# Fitting a helical minibinder to an EthD family reductase

The site on this EthD family reductase from Nitriliruptoria posed a mixed chemical problem. Methionine, leucine and alanine from its helices and strands formed a greasy surface, bordered by amides and charged groups. A binder had to cover the nonpolar part without burying polar groups that had no partner.

Target sequence: MKGRAEPPKNGASVAKLVVLYTKPEDIEGFDEYYRQTHMPLARRIAGARWSLTRITGTPRGGEAPYFLMAQASFDSDEVMQSALMSPEMRETGKDAAQMVQRFGNQATMLLGSDLQ

Starting binder sequence: NGEEDEDEYLRLYDENGEVVEEIPMKIVRRHPEEVRAFVRKYREMLRKALRAIRAGASKKAIKEYRFQEQFFIMQFELLIAALERKRER

Predicted structure:
């Protein structure tokens, strides 16, 4: 069971799916949709532990190139690959495409692994 | 008739002949260069996977090809969504 972040077994690095969203045209609408519709779909993805970060700016005070960072952590690359192939991930990705079209922003998906 | 819906899509298939992506022809006509680039790259990825399968690639290696193919398709869908929003504005 994967409730809170648990260290993976020795020899396996935590795998990450990172989704970076640019600023939407309708912030309040996007935030409501994300919370009420998108994240409930994303939470169905087996093995994913989500962390959401609002990007609030840059150190110099200028507008950041991103608005929201969503990170899913998985116990290993194999677990992440299986999750990405699942119907639940497919539904979540499809919803992300519809969401950014509706609210006038962009999403970029990145793959990674924790260092250490 | 119901056949018109099938004629309205460009379909991509995996190594087993299963549909992995359907692109409405309206989208293809509006973004021909982006769709062409996507299809070309997907087919290159599929050919590489098929060559590896014929050469006896492990189950792990085959899963890795399929993962990369799926991830590439998802990135394309996000690109198209962004392009469609700009057109609507």
């Amino acid at each position: 069971m994967k409730g809170r972040a648990e260290p993976p077994k020795n020899g396996a690095s935590v795998a990450k799916l990172v989704v970076l969203y640019t600023k939407p045209e309708d912030i309040e609408g996007f935030d409501e949709y994300y919370r009420q519709t998108h994240m409930p779909l994303a939470r169905r993805i087996a093995g994913a532990r989500w962390s959401l970060t609002r990007i609030t700016g840059t150190p110099r005070g200028g507008e950041a190139p991103y608005f929201l960072m969503a990170q899913a952590s998985f116990d290993s690359d194999e677990v992440m690959q299986s999750a990405l192939m699942s119907p639940e991930m497919r539904e979540t990705g499809k919803d992300a495409a519809q969401m950014v079209q509706r609210f006038g922003n962009q999403a970029t998906m990145l793959l990674g692994s924790d260092l250490q | 008739n119901g056949e018109e819906d099938e004629d309205e899509y460009l379909r991509l298939y995996d190594e087993n002949g299963e549909v992995v992506e359907e692109i409405p022809m309206k989208i293809v006509r509006r973004h021909p260069e982006e769709v062409r680039a996507f299809v070309r790259k997907y087919r290159e990825m599929l050919r590489k996977a098929l060559r590896a399968i014929r050469a006896g690639a492990s189950k792990k290696a085959i899963k890795e090809y399929r993962f990369q193919e799926q991830f590439f398709i998802m990135q394309f869908e996000l690109l198209i969504a962004a392009l469609e929003r700009k057109r609507e504005r």

The 89-residue binder addressed the site mainly with its third helix, and each trial applied one or more swaps to the working design, the best so far. All structures and binding effects described here were computed, and none was measured.

## 1. V20Q and R66I

V20Q with R66I was a probable impairment on the target. The binder's Val20, on strand 2, had grazed target Arg90, and its Arg66, on helix 3, had grazed target Met85. The variant had no reliable modelled pose, and such marginal contacts did not explain the loss. Both swaps were dropped.

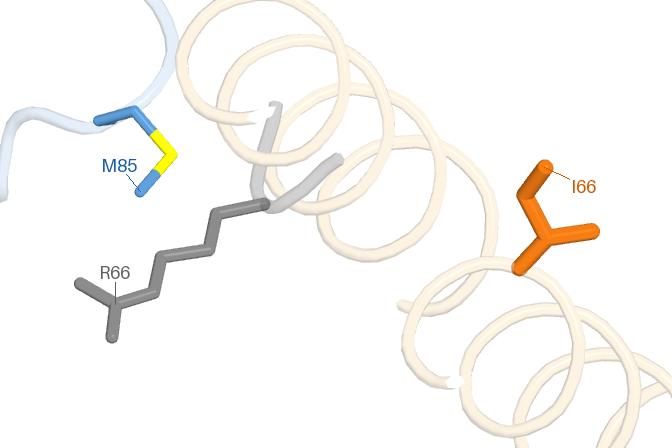
R66I near target Met85, overlaid on the earlier pose, with the old side chain gray, the new one orange and target residues blue. Each close-up shows one of several predicted models, with close polar atoms joined by dashes; the text counts only contacts that most of the models share.

## 2. A81H

According to the prediction, A81H made the binder worse at holding the target. The binder's Ala81, on helix 3, had rested against target Ala97, and with histidine no convincing pose emerged. An imidazole ring probably needed more room than the opposing helix allowed. Alanine stayed.

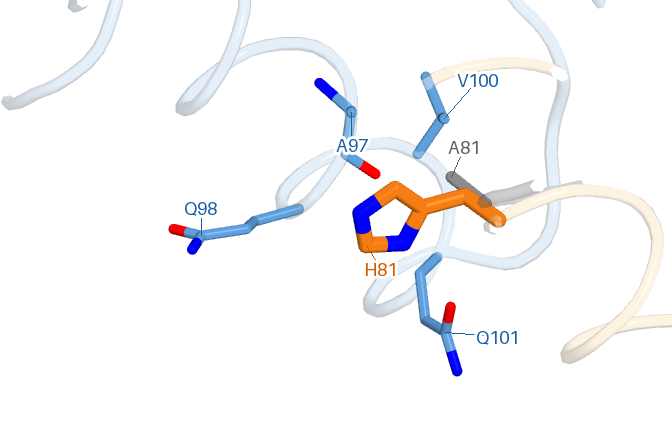
A81H with target Ala97, Gln98, Val100 and Gln101.

## 3. Q75F and R85S

In simulations, the Q75F and R85S variant was predicted to bind less favorably than the working design. On helix 3, the binder's Gln75 had only brushed target Met109, whereas its Arg85 had formed a salt bridge with target Glu25 and leaned on Gln101 and Gly104. The variant could not be placed with confidence. Serine was likely too short to reach those partners, though the phenylalanine may also have mattered. Neither swap was kept.

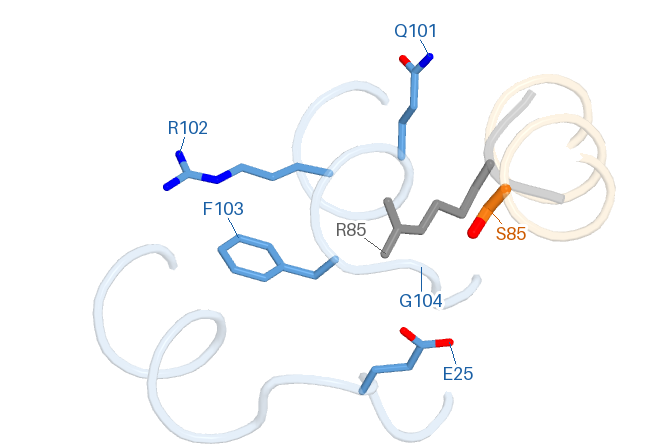
R85S with target Glu25 and the stretch from Gln101 to Gly104.

## 4. A82N

A82N was predicted to impair binding. The binder's Ala82, on helix 3, had sat against Gln106 in a target loop. The asparagine variant yielded no dependable pose, so the contacts offered no explanation, and the swap was discarded.

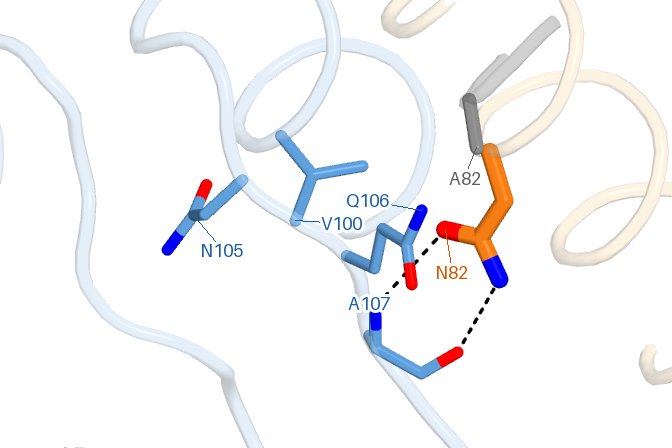
A82N with target Val100, Asn105, Gln106 and Ala107.

## 5. L78Y

The prediction had L78Y weakening the binder's hold. The binder's Leu78, central to the binding face of helix 3, had nestled among target Ala96, Ala97, Ala107 and Met109. With tyrosine, the pose became uncertain. This nonpolar hollow seemed matched to leucine's shape and ill suited to a long, rigid ring tipped with a hydroxyl. Leucine remained.

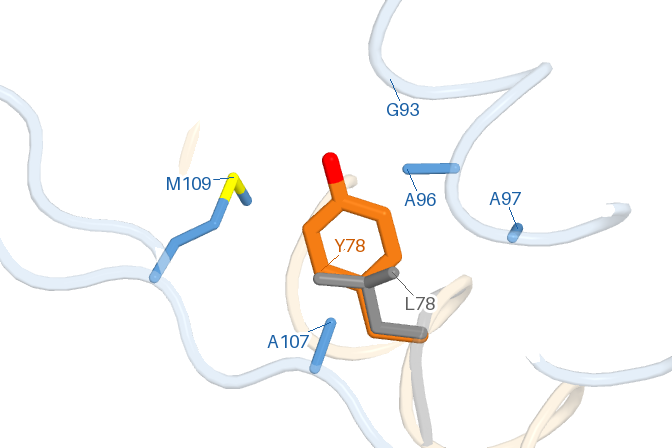
L78Y overlaid on the earlier pose, with target Ala96, Ala97, Ala107 and Met109.

## 6. E77M

In the modelled complex, the E77M variant bound more favorably than the working design. The binder's Glu77, on helix 3, had lightly touched target Arg90 and Ala97, and methionine kept only the faint contact with Ala97. Nothing in those contacts accounted for the gain. E77M entered the working design.

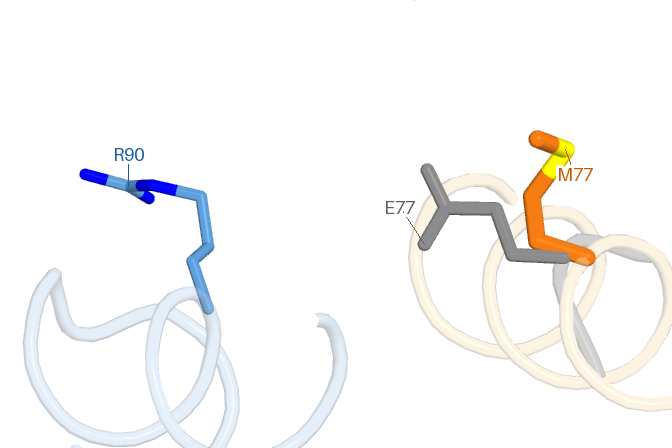
E77M beside target Arg90.

## 7. M74Y and A81G

M74Y with A81G brought a large predicted improvement. The binder's Met74, on helix 3, had lain against target Met89 and Met109. Tyrosine kept both contacts, added target Arg90 and hydrogen-bonded to the backbone of target Leu84, plausibly because it paired a broad nonpolar face with a polar tip. Binder Gly81, lacking alanine's methyl group, only skimmed target Ala97, Val100 and Gln101.

Elsewhere, binder Phe71 gained contact with target Leu84, while binder Gln75 lost the packing and backbone hydrogen bond it had by then made with target Met109. This trial could not divide the credit, and both swaps were carried forward.

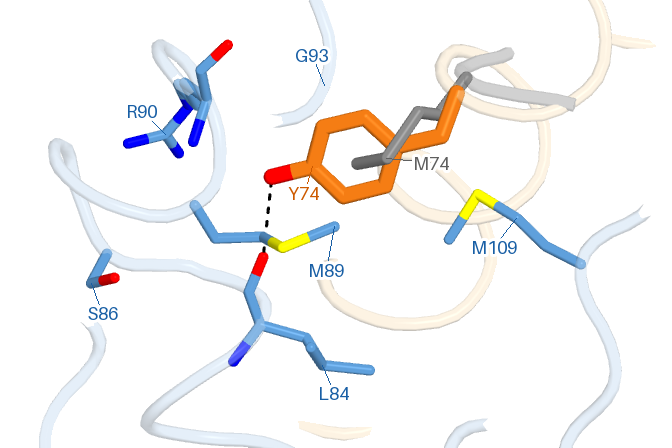
M74Y with target Leu84, Met89, Arg90 and Met109.

## 8. R85H

According to the prediction, R85H made the binder better at holding the target. Near the end of helix 3, binder Arg85 had made a salt bridge to target Glu25 and a hydrogen bond to the backbone of target Arg102. Histidine instead hydrogen-bonded to Glu25 and packed against it, bonded to the backbone of target Gln101, and still rested on Gln101 and Gly104. A compact ring with polar nitrogens apparently suited this corner better than a long, flexible cation. The swap was adopted.

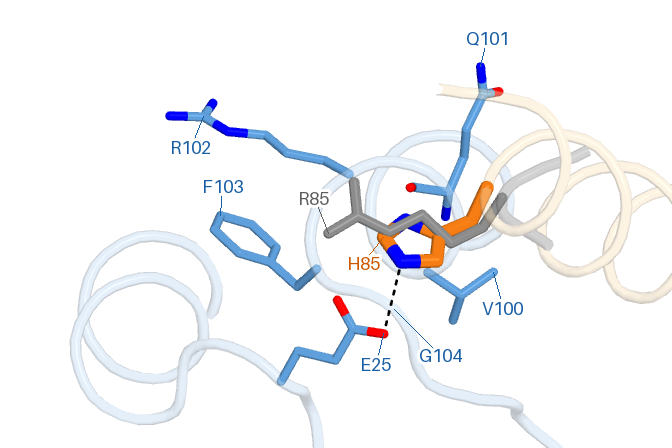
R85H with target Glu25, Gln101, Arg102 and Gly104.

## 9. Q70Y and A82T

In simulations, the Q70Y and A82T variant was computed to bind about as favorably as the working design. On helix 3, binder Tyr70 kept glutamine's contact with target Met85 and added target Arg90. Binder Thr82 hydrogen-bonded to the backbone of target Asn105 and packed against Gln106, both of which alanine had by then merely grazed.

Binder Lys63 also picked up contacts with target Glu78, Gln81 and Ser82, and binder Glu64 no longer sat near the like charge of target Asp77. The additions brought no net predicted gain, and neither swap was retained.

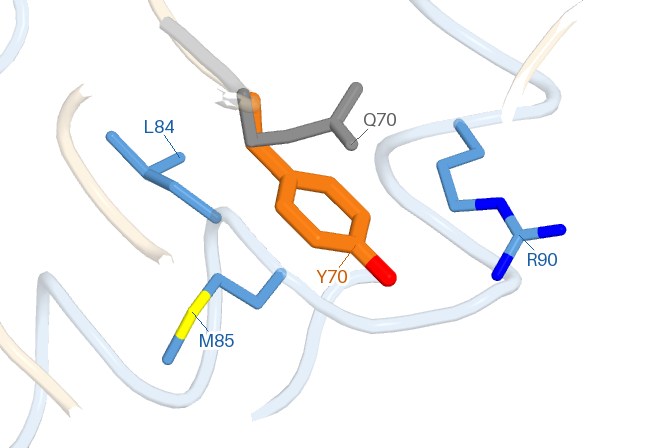
Q70Y with target Leu84, Met85 and Arg90.

## 10. E21Q, F67R and F71V

E21Q, F67R and F71V together caused a severe predicted impairment. The binder's Glu21, on strand 2, had just reached target Lys94. On helix 3, its Phe67 had covered target Gln81, Leu84, Met85 and Leu111, and its Phe71 had covered target Met109 and Leu111. No credible pose remained. Putting a charge on this greasy patch while shrinking the neighboring side chain was a likely cause, although no swap was isolated. All were rejected.

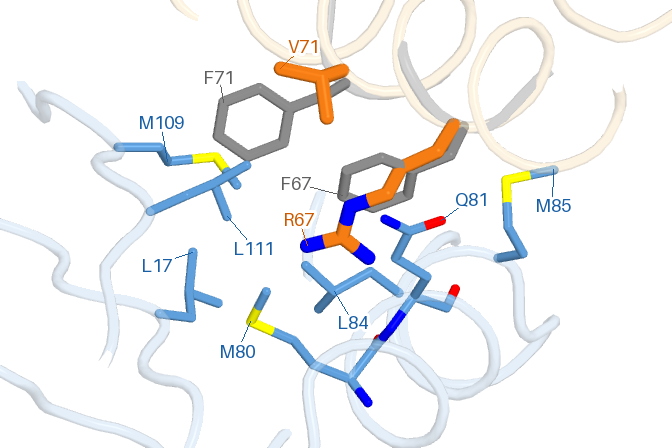
F67R and F71V overlaid on the earlier pose, with target Gln81, Leu84, Met85, Met109 and Leu111.

## 11. G81A

The prediction had G81A making the binder worse at holding the target. The restored methyl group on helix 3 pressed on target Ala97 and Gln101, which glycine had only skimmed. Binder Leu78 gained contact with target Ala97, binder Ala82 with target Gln106, and binder Arg89 formed a salt bridge with target Glu25.

The extra contacts did not explain the loss, but glycine may have let the two helices settle together more comfortably. This reversal suggested that A81G had contributed in trial 7, and glycine stayed.

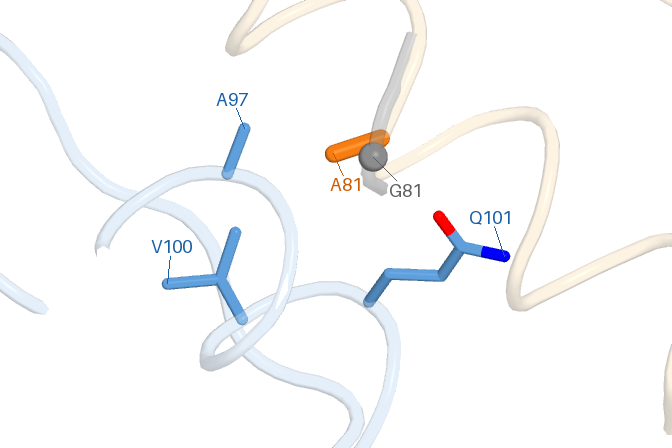
G81A with target Ala97, Val100 and Gln101.

## 12. F71L

In the modelled complex, the F71L variant bound about as well as the working design. On helix 3, leucine kept phenylalanine's contact with target Leu111 but gave up target Met109, and binder Glu64 was no longer close to target Asp77. A sizeable aliphatic side chain seemed able to stand in for the ring. With no predicted gain, Phe71 remained in the binder.

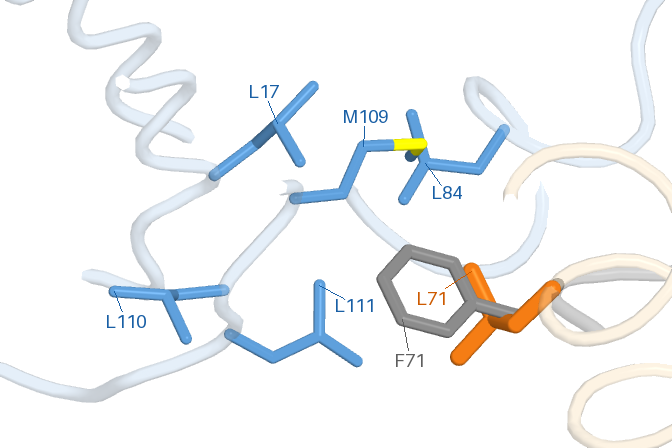
F71L with target Leu17, Leu84, Met109 and Leu111.

## 13. E64R

E64R was a probable wash on the target. The binder's Glu64, on helix 3, had hydrogen-bonded to target Gln81 while lying near the like charge of target Asp77. Arginine removed that repulsion but lost the bond, barely reaching Gln81. The effects may have cancelled, or both may have mattered little at the interface's edge. The swap was not kept.

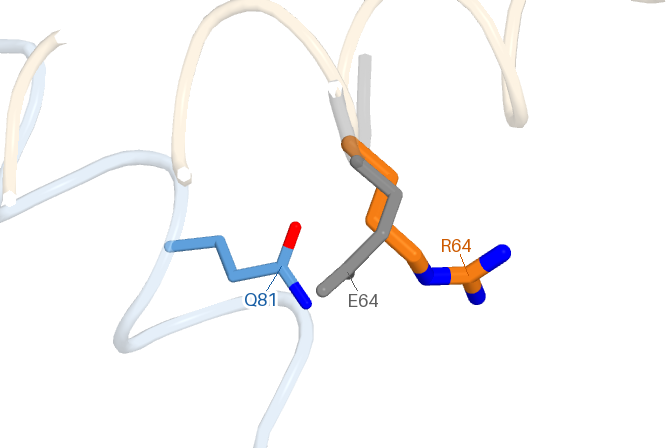
E64R beside target Gln81.

## 14. F67L, F71I and A82E

According to the prediction, F67L, F71I and A82E left the binder no better or worse at holding the target. Along helix 3, binder Leu67 kept target Gln81, Leu84 and Met85 but lost Leu111. Binder Ile71 held Leu111 but lost target Met109, and binder Glu82 packed against target Gln106, which alanine had only grazed.

Binder Arg89 gained a salt bridge to target Glu25, while binder Glu64 lost both its bond to target Gln81 and its proximity to Asp77. The greasy patch apparently tolerated aliphatic cover in this combination. The working design was unchanged.

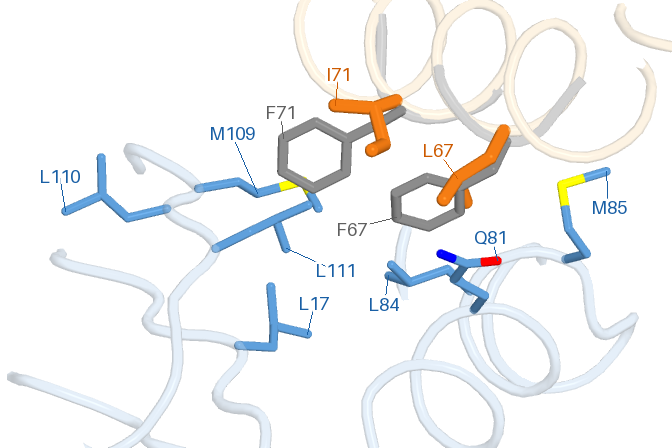
F67L and F71I with target Gln81, Leu84, Met85, Met109 and Leu111.

## 15. E21V, E64K and E84R

In simulations, the E21V, E64K and E84R variant was predicted to bind about as favorably as the working design. On strand 2, binder Val21 lost glutamate's faint contact with target Lys94. On helix 3, binder Lys64 shed both the repulsion from target Asp77 and the bond to target Gln81, while binder Arg84 leaned on target Gln101 as glutamate had. Binder Met77 gained contact with target Lys94. Charge at these peripheral positions seemed to matter little, and none of the swaps was adopted.

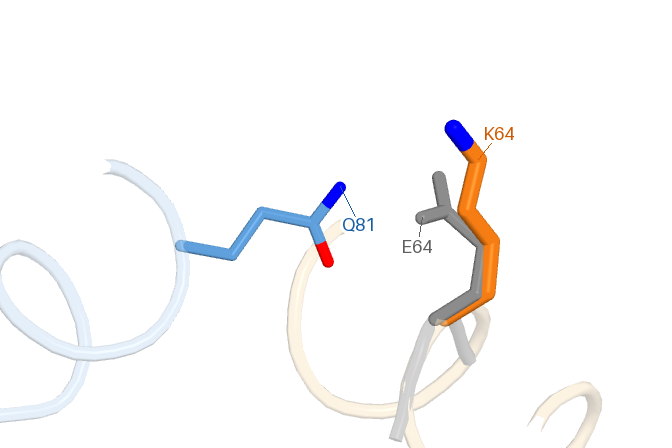
E64K beside target Gln81.

## 16. Q70R, F71A and L78V

Q70R, F71A and L78V together produced a large predicted loss. On helix 3, binder Gln70 had rested on target Met85, binder Phe71 on target Met109 and Leu111, and binder Leu78 on target Ala96, Ala107 and Met109. The variant had no trustworthy pose. Shortening two central nonpolar side chains probably left the surface underfilled, though the arginine could have contributed. All three were discarded.

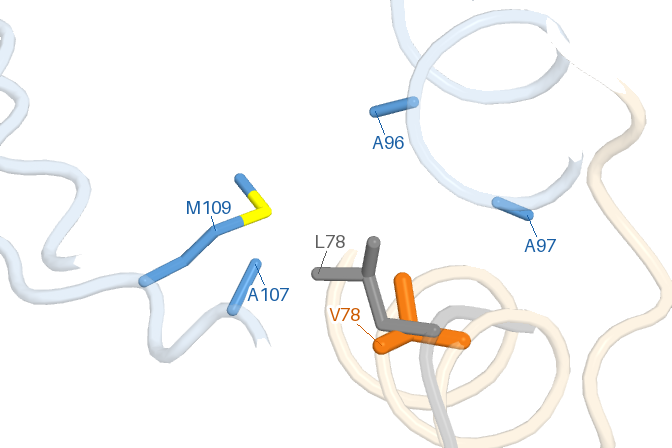
L78V overlaid on the earlier pose, with target Ala96, Ala97, Ala107 and Met109.

## 17. G2D, M77E and A82T

The prediction had G2D, M77E and A82T making the binder better at holding the target. Binder position 2, in a loop, made no steady target contact before or after. On helix 3, binder Glu77 replaced methionine's faint touch on target Ala97 with a salt bridge to target Lys94. Binder Thr82 again improved on alanine's light contacts, bonding to the backbone of target Asn105 and packing against Gln106.

The Lys94 bridge had been absent when glutamate gave way to methionine in trial 6, so this position's preference may have depended on its surroundings. No swap could be credited alone, and all three were carried forward.

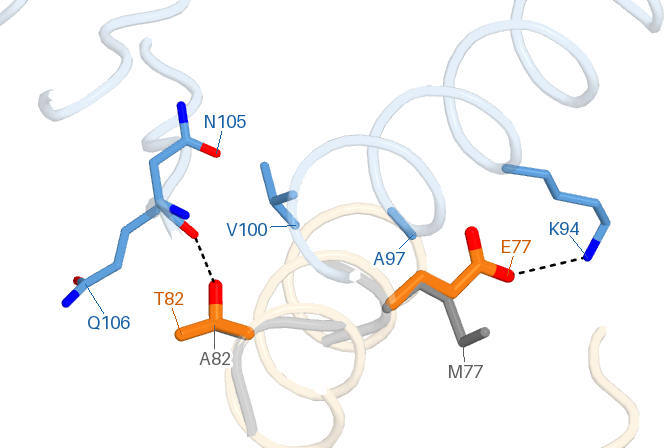
A82T and M77E with target Lys94, Ala97, Asn105 and Gln106.

## 18. E21Q and G81Q

In the modelled complex, the E21Q and G81Q variant bound far less favorably than the working design. The binder's Glu21, on strand 2, had grazed target Lys94, and its Gly81, on helix 3, had skimmed target Ala97, Val100 and Gln101. No reliable pose was found. Crowding by Gln81 of the binder would fit the alanine and histidine results, but E21Q, also present in trial 10, could not be cleared. Both were dropped.

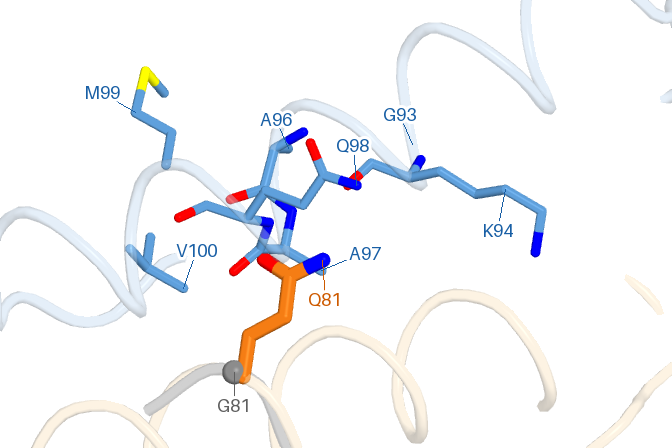
G81Q overlaid on the earlier pose, with target Ala96, Ala97, Gln98 and Val100.

## The resulting design

The best design came from trial 17. It differed from the start by G2D, M74Y, A81G, A82T and R85H, with position 77 back at glutamate. It was predicted to bind far better than the starting binder, with a confidently modelled interface.

Final binder sequence: NDEEDEDEYLRLYDENGEVVEEIPMKIVRRHPEEVRAFVRKYREMLRKALRAIRAGASKKAIKEYRFQEQFFIYQFELLIGTLEHKRER

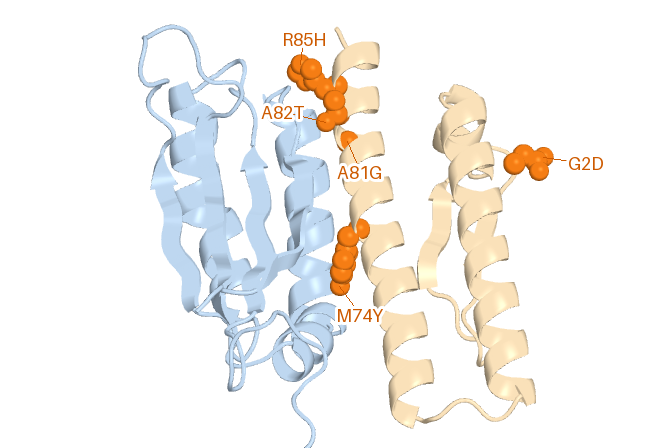
The final complex, with the target pale blue, the binder pale orange and side chains that differ from the start shown as orange spheres.

## What this target wanted from a binder

The predictions favored a nonpolar stripe along helix 3, built from binder positions 67, 71, 74 and 78. Phenylalanine at 67 and 71 covered the patch around target Leu84, Met85, Met109 and Leu111, and leucine at 67 or leucine or isoleucine at 71 was tolerated. Tyrosine at 74, introduced alongside glycine at 81, combined packing with a backbone hydrogen bond. Leucine suited position 78, and glycine was preferred at 81, opposite target Ala97.

Around that stripe, the predictions favored polar groups with specific partners. The clearest was binder His85, facing target Glu25 and Gln101. Binder Glu77 against target Lys94 and binder Thr82 against the target Asn105 backbone helped only as part of a set of swaps. Reversing the charge at binder positions 64 and 84 brought no predicted benefit.

The predictions argued against alanine or anything bulkier at binder position 81, tyrosine at 78 and asparagine at 82. Less certainly, since those swaps came in groups, they also disfavored arginine at 67, serine at 85 and small side chains at 71 or 78. Added contacts alone were a poor guide to predicted binding.